Shaping an antibody Fv against a bacterial MOSC domain protein

A binder at this site has to deal with charged side chains, exposed backbone and nonpolar rings, all close together. A helix rich in aspartate and basic residues runs into a proline-containing loop, with another loop and helix nearby. Covering a polar group costs it its water, so each contact must repay that loss. The target is a bacterial MOSC domain-containing protein. All structures and binding effects described here are computed, not measured.

Target sequence: MASVTHLHLAPLHKAGLTEVTEVLAVEGAGLEGDRYLGTTRNVTVVAKGELDEAADRLGYPIPAGATRRNITVDADRLPRTTGALIHLGEAVLSVWRDCPPCERMYQTVGPGAREALEGRAGIAAQVVKGGLIRVGDPVRFEPDPGDM

Starting Fv: VH: EVQLQESGPSLVKPSQTLSLTCSVTGDSITSYGWSWIRKFPGNKLEYMGYISFLGGTYYHPSLKSRISITRDTSKNQYYLQLNSVTTEDTATYYCASGVTNVWGAGTTVTVSS VL: DIVLTQSPATLSVTPGDSVSLSCRASQSVSGEMHWYQQKSHESPRLLIKYASKLQSGIPSRFSGSGSGTDFTLSINSVETEDFGMYFCQQLYFPDMTFGGGTKLEIK

Predicted starting complex, target first:
């Protein structure tokens, strides 16, 4: 059973991320305290298993905050099919699409990161059921992810 | 399943260069990054550095002036060179895949006159 | 430079005992801690990634916990094959530091 391992928010007036232990997901809006609150498809999720694969190619580790993704889960992989559901504590997200690595992520992770993280840099989603998400909360996929 | 095997001399004289080879089987060397780690007498482990799947390297700062990690993709091997060795470099040397997931059997190198 | 302090240095137990091994980091490493076992004349074996993710093929009597600076490896009902050295490794900082190890030995 996968669980939430890390939560990071991007404050409105700062470039860096803030690590938190819980966050309120707001249906149709995103994560409370995140600067993207109120936009569509604005919550990002990354799997430690996919990061582990990327790190194994790089030869150096990728800490959870270095990806700049909101929610880190200890699953081996994430669903990338649009409309797939991710249950995170009380909240439910609906997958929009793959999140390709960007220049900012390349700068925070390190050399070779763009190549290593392709297809492994997480997904973007929207909140379809609001509620509290906590580090340690169970994660369930619907349907279960196949690596397609 | 990746398998790693270290090879090289068991005895090296002070001031010489220690050269080790890691032979990789079970996957292509371009699929992963690859590390060198050493274990000193007294059971202390030291991470030495890596070479990435693209050939980029990182060296621990304490070794940066003396260490070189290279690879030969046609032989599916990667290499450690440690220059100007002293008796303090006596250790068991391991190669490892990824972020130290799978380790070779290790090879003991003694630096002595 | 980050320092990982493992305690105790040596732990003497009887098979069947349950034990906990400590690893403390001088700075927060978030959840980025791995645990290894090394038996005599063998190479290190990865037991746990990311503080708590048990690796495939590792017995369920092994478990890990912790975050930030304090981490624990637990072994429920130690078996004779479990005696040996245990190392923690942080992966948050690029130097990928190892702890000094805990020797688990028969009482």
């Amino acid at each position: 059973m996968a669980s939430v391992t890390h939560l990071h928010l991007a404050p409105l007036h700062k470039a860096g991320l803030t690590e938190v232990t819980e966050v309120l997901a707001v249906e149709g809006a995103g994560l409370e305290g995140d600067r993207y609150l109120g936009t569509t498809r604005n919550v990002t999720v990354v799997a430690k298993g996919e990061l582990d694969e990327a790190a194994d190619r790089l030869g150096y580790p990728i800490p959870a905050g270095a990806t700049r993704r909101n929610i880190t889960v200890d699953a081996d992989r994430l669903p990338r099919t649009t409309g797939a559901l991710i249950h995170l504590g009380e909240a439910v997200l609906s997958v929009w699409r793959d999140c390709p690595p960007c220049e900012r992520m390349y700068q925070t992770v390190g050399p070779g990161a763009r190549e290593a993280l392709e297809g492994r840099a997480g997904i973007a989603a929207q909140v379809v059921k609001g509620g509290l998400i906590r580090v340690g909360d169970p994660v369930r996929f619907e349907p279960d992810p196949g690596d397609m | 399943e990746v398998q790693l095997q270290e090879s090289g001399p068991s005895l090296v004289k002070p001031s010489q260069t220690l050269s080790l080879t890691c032979s990789v089987t079970g996957d292509s060397i371009t699929s992963y990054g690859w590390s060198w780690i050493r274990k000193f007498p007294g059971n202390k482990l030291e991470y030495m550095g890596y070479i990435s799947f693209l050939g980029g390297t990182y060296y621990h700062p304490s070794l940066k002036s003396r260490i070189s990690i290279t690879r030969d993709t046609s032989k599916n091997q990667y290499y450690l060179q440690l220059n100007s060795v002293t008796t303090e470099d006596t250790a068991t040397y391991y190669c490892a895949s990824g972020v130290t997931n799978v380790w070779g059997a290790g090879t003991t190198v003694t630096v002595s006159s | 430079d980050i320092v990982l302090t493992q305690s105790p240095a040596t732990l003497s137990v009887t098979p069947g005992d349950s034990v906990s091994l400590s690893c403390r980091a001088s700075q927060s490493v978030s959840g980025e801690m791995h645990w290894y076992q090394q038996k005599s004349h063998e190479s290190p074996r990865l037991l746990i990634k990311y503080a708590s993710k048990l690796q495939s093929g590792i017995p369920s009597r092994f478990s890990g916990s912790g975050s930030g600076t304090d981490f624990t490896l637990s072994i429920n009902s130690v078996e004779t094959e479990d005696f040996g050295m245990y190392f923690c490794q942080q992966l948050y900082f690029p130097d990928m530091t190892f702890g000094g190890g805990t020797k688990l030995e028969i009482k």

Numbering runs sequentially along each chain, not by an antibody scheme, and binder residues are marked VH or VL. Initially, VH covers target A55 to P61 and reaches E115 and A116. VL forms salt bridges with target K48, D52 and D76 and touches P61 and P63. Each variant is built on and compared with the current lead, beginning with this Fv.

The first variant carries VL L91->P, and the predicted verdict is destabilizing for binding. The leucine, in CDR-L3, rests against target P61. The variant yields no reliable pose, so its contacts are unknown, but proline shortens the side chain and restricts the backbone, and either could disturb this loop.

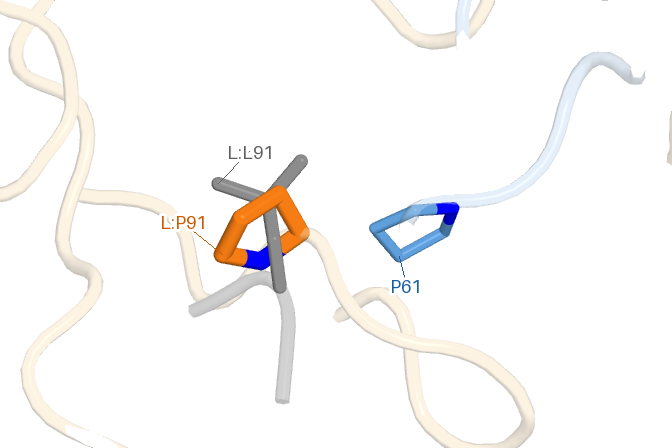
VL L91->P near target P61, with the variant laid onto the earlier pose (old side chain gray, new one orange, target residues blue). Each close-up shows one of several predicted models, with close polar atoms joined by dashes; the text counts only contacts that most of the models share.

Once VH S31->D and VL S30->Y are in the sequence, predicted affinity is much lower. VH S31 only grazes target R57, while VL S30 hydrogen bonds to target H6. An aspartate near an arginine looks attractive, but the complex cannot be modelled with confidence, and neither mutation can be singled out.

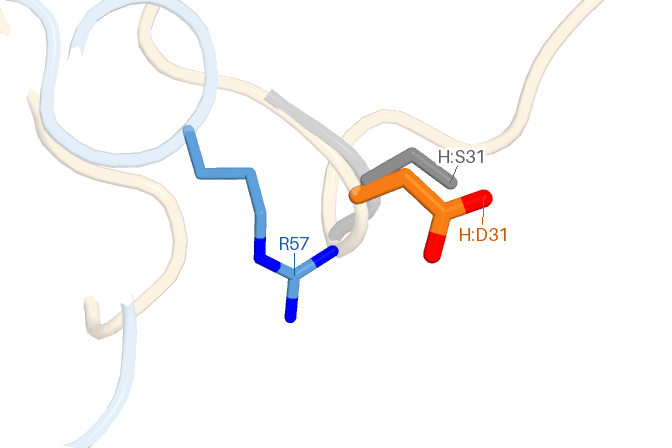
VH S31->D beside target R57.

Next comes VH G33->A, and the predicted call is enhanced binding. In CDR-H1, the glycine forms backbone-to-backbone hydrogen bonds with target D56 and R57, and alanine retains the one to D56. VH V99 gains contact with target G59, although it and VL M96 leave P61, and VL S30 releases H6. These shifts do not explain the gain; the methyl group may steady the loop by limiting its flexibility. This variant becomes the current lead.

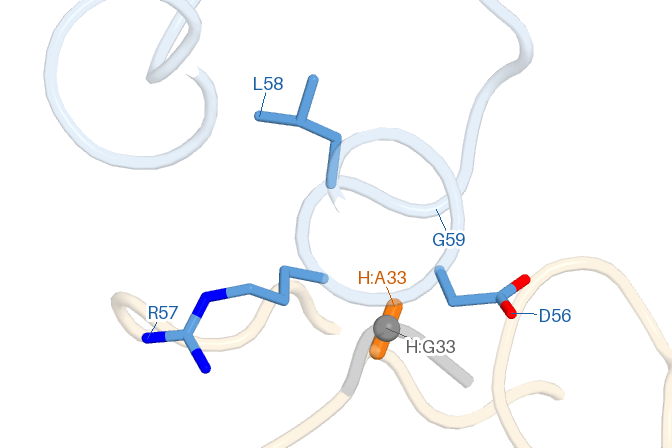
VH G33->A with target D56, R57, L58 and G59.

Pairing VH S52->N with VL K49->Y probably impairs binding severely. The asparagine lies against target L58, as the serine does. Framework residue VL K49, which in the current lead forms a salt bridge with target D56, becomes a tyrosine with no lasting contact, and the bridge from VL K53 to target D76 also disappears. Lost charge pairing is a plausible cause, though the asparagine may contribute.

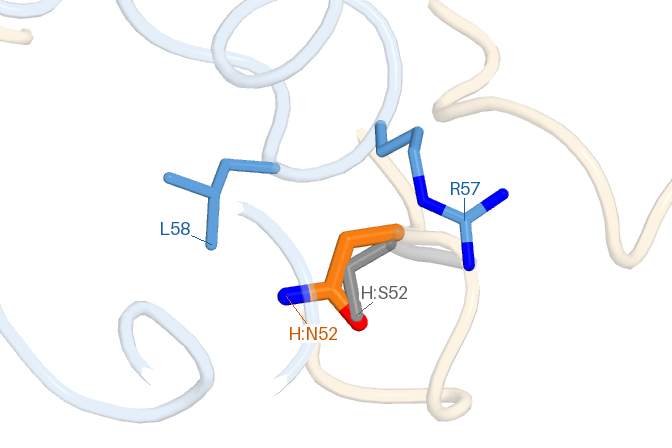
VH S52->N with target R57 and L58.

The computed effect of VH F53->Y on binding is detrimental. This CDR-H2 phenylalanine sits against target R57, L58, E115 and A116, with a backbone hydrogen bond to R57. Tyrosine keeps most of that and adds hydrogen bonds to the backbone of target G112 and A116, but both it and VH L54 lose contact with E115. The new bonds apparently fail to repay the lost packing and the cost of stripping water from a hydroxyl.

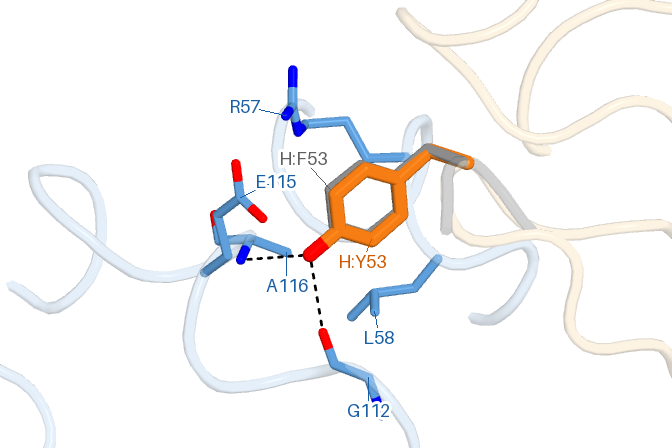
VH F53->Y among target R57, L58, G112, E115 and A116.

Together, VH Y32->T and VH Y50->L render the Fv far less potent in the prediction. VH Y32 covers target D56, and VH Y50 lies against target G59 and Y60. With no trustworthy pose for the variant, we can only infer that the smaller side chains fail to replace one or both broad rings.

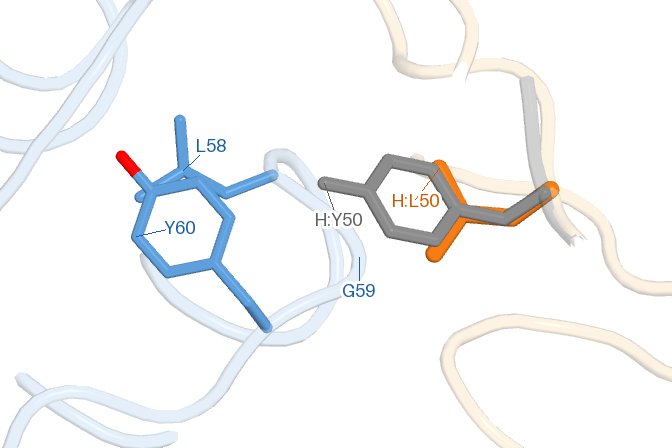
VH Y50->L near target L58, G59 and Y60, with the variant laid onto the earlier pose.

For the variant combining VH Y50->F and VL K53->W, the computed verdict is weaker binding. Without its hydroxyl, the VH ring still meets target G59 but no longer Y60. The tryptophan trades the VL K53 salt bridge with target D76 for packing against K48, G49 and D52. That charged surface may suit lysine better than a large ring, but either change could be responsible.

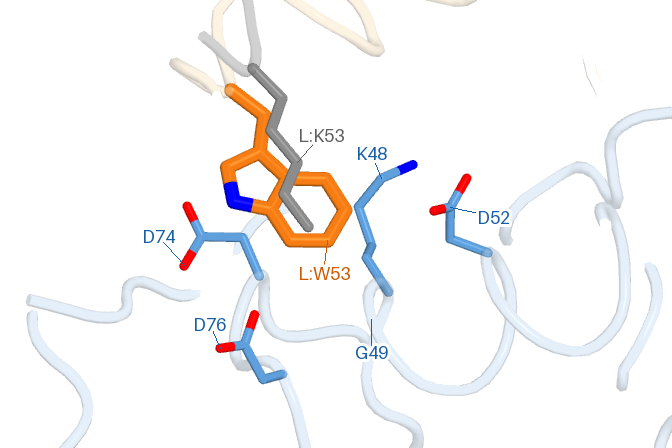
VL K53->W with target K48, G49, D52, D74 and D76.

With VL M33->L and VL M96->F in place, affinity is expected to be about unchanged. Neither residue at VL 33 engages the target. In CDR-L3, phenylalanine keeps the methionine's contact with target Y60 and also reaches P61. The ring seems tolerated, but the added contact brings no evident benefit, and the current lead stays.

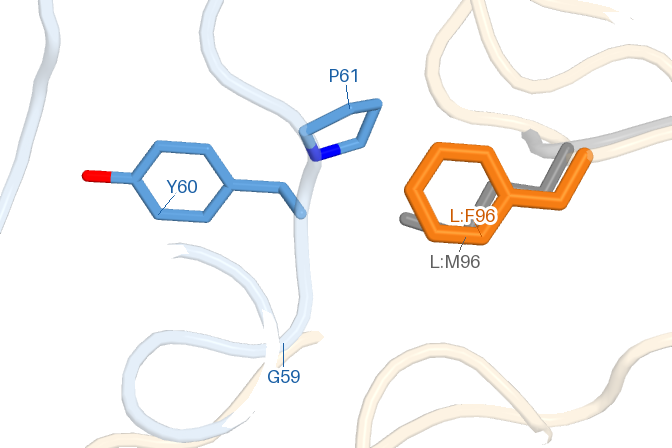
VL M96->F beside target G59, Y60 and P61.

Turning to VH T30->D with VH V99->K, the prediction is reduced binding. VH 30 makes no steady contact before or after. VH V99, in CDR-H3, nestles against target A55, G59 and Y60 while its backbone hydrogen bonds to D56. Lysine merely brushes D56, and VL L91 loses target P61. A charge probably suits this largely nonpolar spot poorly, even beside an aspartate, although VH T30->D is not tested separately.

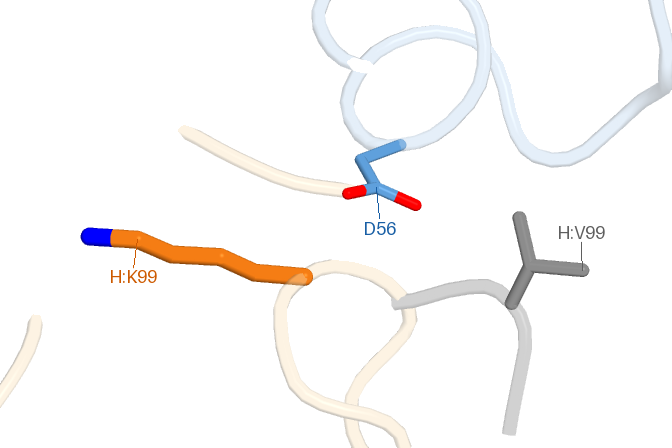
VH V99->K near target D56, with the old binder laid onto the new pose.

On its own, VH V99->Y is likely to impair binding greatly. Tyrosine retains the packing on target A55, G59 and Y60 and extends it to P61. However, the backbone hydrogen bond to D56 goes, as does the contact between VH L54 and target E115. The rigid ring may be too bulky to fit without displacing the backbone.

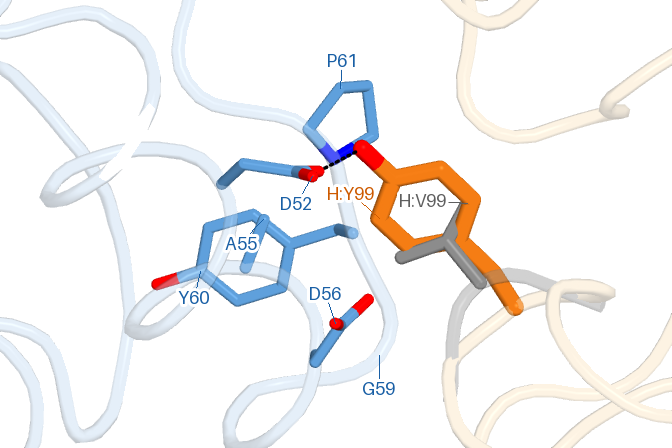
VH V99->Y with target D52, A55, D56, G59, Y60 and P61.

The modelled effect of VH S52->Y with VH F53->W is strongly detrimental. VH S52 sits against target L58, and VH F53 is already surrounded by target side chains. No dependable pose emerges. Enlarging both neighbors may overcrowd CDR-H2, but there are no new contacts to confirm this.

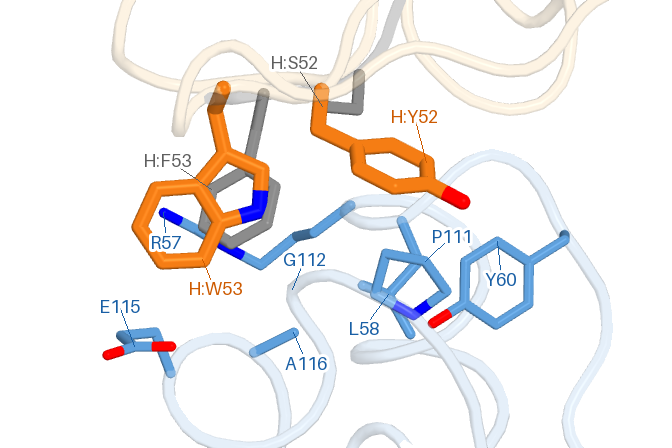
VH S52->Y and VH F53->W with target R57, L58, Y60, P111, G112, E115 and A116.

Introducing VH G56->Y and VH V99->M makes the Fv a more potent binder in the model. Where the CDR-H2 glycine has no steady contact, tyrosine lies against target P111 and G112. Methionine keeps the valine's packing, reaches target P61 and preserves the backbone hydrogen bond to D56. Being nonpolar and flexible, it plausibly fits where lysine and tyrosine struggle. The credit cannot be divided, and both mutations enter the current lead.

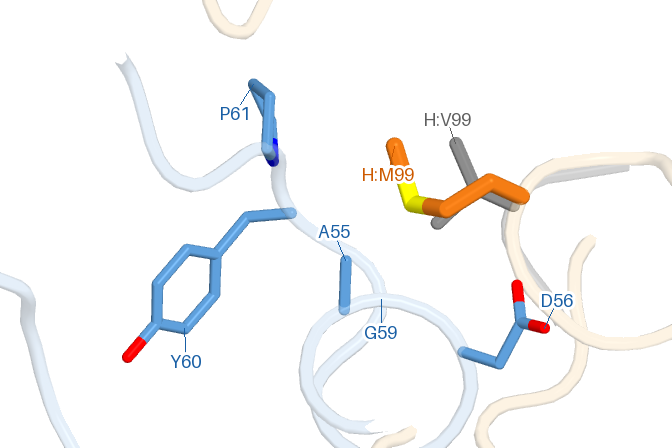
VH V99->M with target A55, D56, G59, Y60 and P61.

The variant with VL E32->F and VL P94->K is predicted to stabilize binding. In CDR-L1, the glutamate's salt bridge with target K48 gives way to phenylalanine packing on P61 and P63. VL K94 only skims target Y60, where the proline has no steady contact. VL Y50 loses its contact with target K48 and its hydrogen bond to D52. Aromatic rings pack well on prolines, which may outweigh these losses, though the phenylalanine is never tested alone. Both mutations are carried forward.

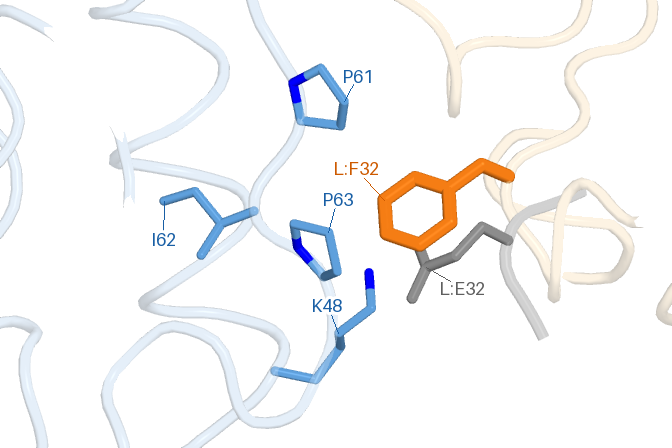
VL E32->F with target K48, P61, I62 and P63.

Once VL G31->E is added, computed affinity is essentially the same. The glycine has no lasting contact, whereas glutamate restores a salt bridge to target K48. Meanwhile, VL Y92 loses target P63. The changes may cancel, or an ion pair here may be worth little in competition with water. The mutation is not kept.

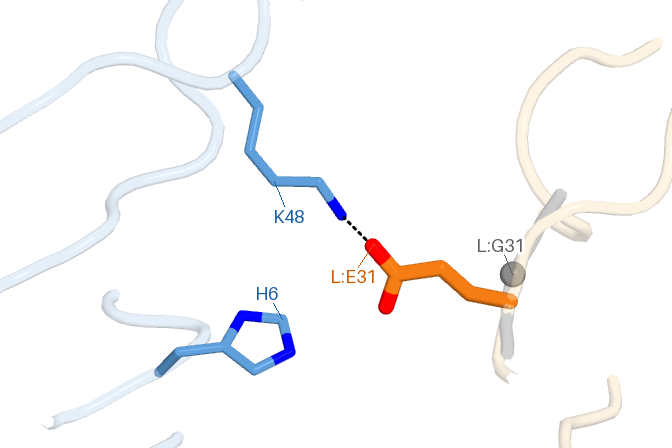
VL G31->E with target H6 and K48.

For VH M99->T with VH N101->G, the predicted call is reduced binding. Threonine hydrogen bonds to target D56 but gives up the methionine's packing on A55, G59, Y60 and P61. Glycine removes the VH N101 hydrogen bond to D56, and VL Y92 loses target P63. The lost nonpolar packing and the lost hydrogen bond could each contribute.

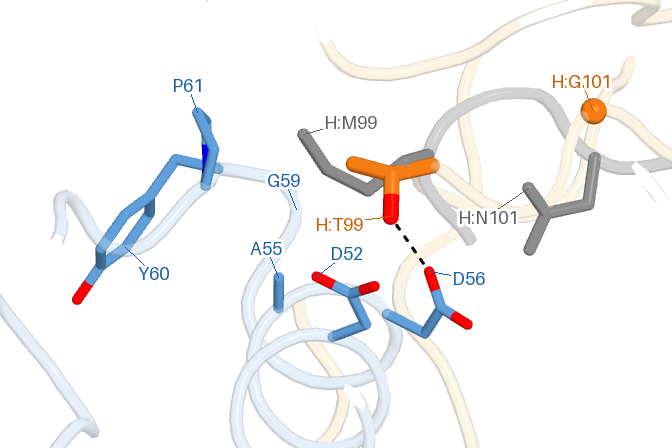
VH M99->T and VH N101->G with target D52, A55, D56, G59, Y60 and P61.

The best design overall carries VH G33->A, G56->Y and V99->M with VL E32->F and P94->K. It is predicted to bind far better than the starting Fv, and its interface is modelled with confidence.

Final Fv: VH: EVQLQESGPSLVKPSQTLSLTCSVTGDSITSYAWSWIRKFPGNKLEYMGYISFLGYTYYHPSLKSRISITRDTSKNQYYLQLNSVTTEDTATYYCASGMTNVWGAGTTVTVSS VL: DIVLTQSPATLSVTPGDSVSLSCRASQSVSGFMHWYQQKSHESPRLLIKYASKLQSGIPSRFSGSGSGTDFTLSINSVETEDFGMYFCQQLYFKDMTFGGGTKLEIK

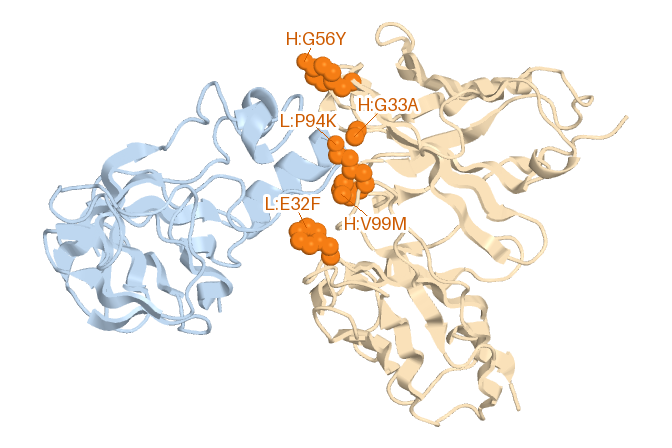
The final complex, with the target pale blue, the binder pale orange and side chains that differ from the start as orange spheres.

The predictions favor a binder anchored on target D56 and R57, through backbone hydrogen bonds from VH A33, F53 and M99 and a hydrogen bond from VH N101. Alanine is preferred to glycine at VH 33, and phenylalanine to tyrosine at VH 53. At VH 99, a flexible nonpolar side chain appears best suited to target A55 and G59 to P61.

Around that core, the favored design lays aromatic rings on the target: VH Y32 on D56, VH Y50 on G59 and Y60, VH Y56 on P111 and G112, and VL F32 and Y92 on the P61 to P63 stretch. VL K53 keeps its pairing with target D76, while a salt bridge to target K48 seems dispensable. The predictions disfavor proline at VL 91 and tyrosine at VH 99. Less certainly, since the mutations come in pairs, they argue against lysine or threonine at VH 99, extra bulk at VH 52 and 53, smaller residues at VH 32 and 50, and replacing VL K49 or K53 with aromatics.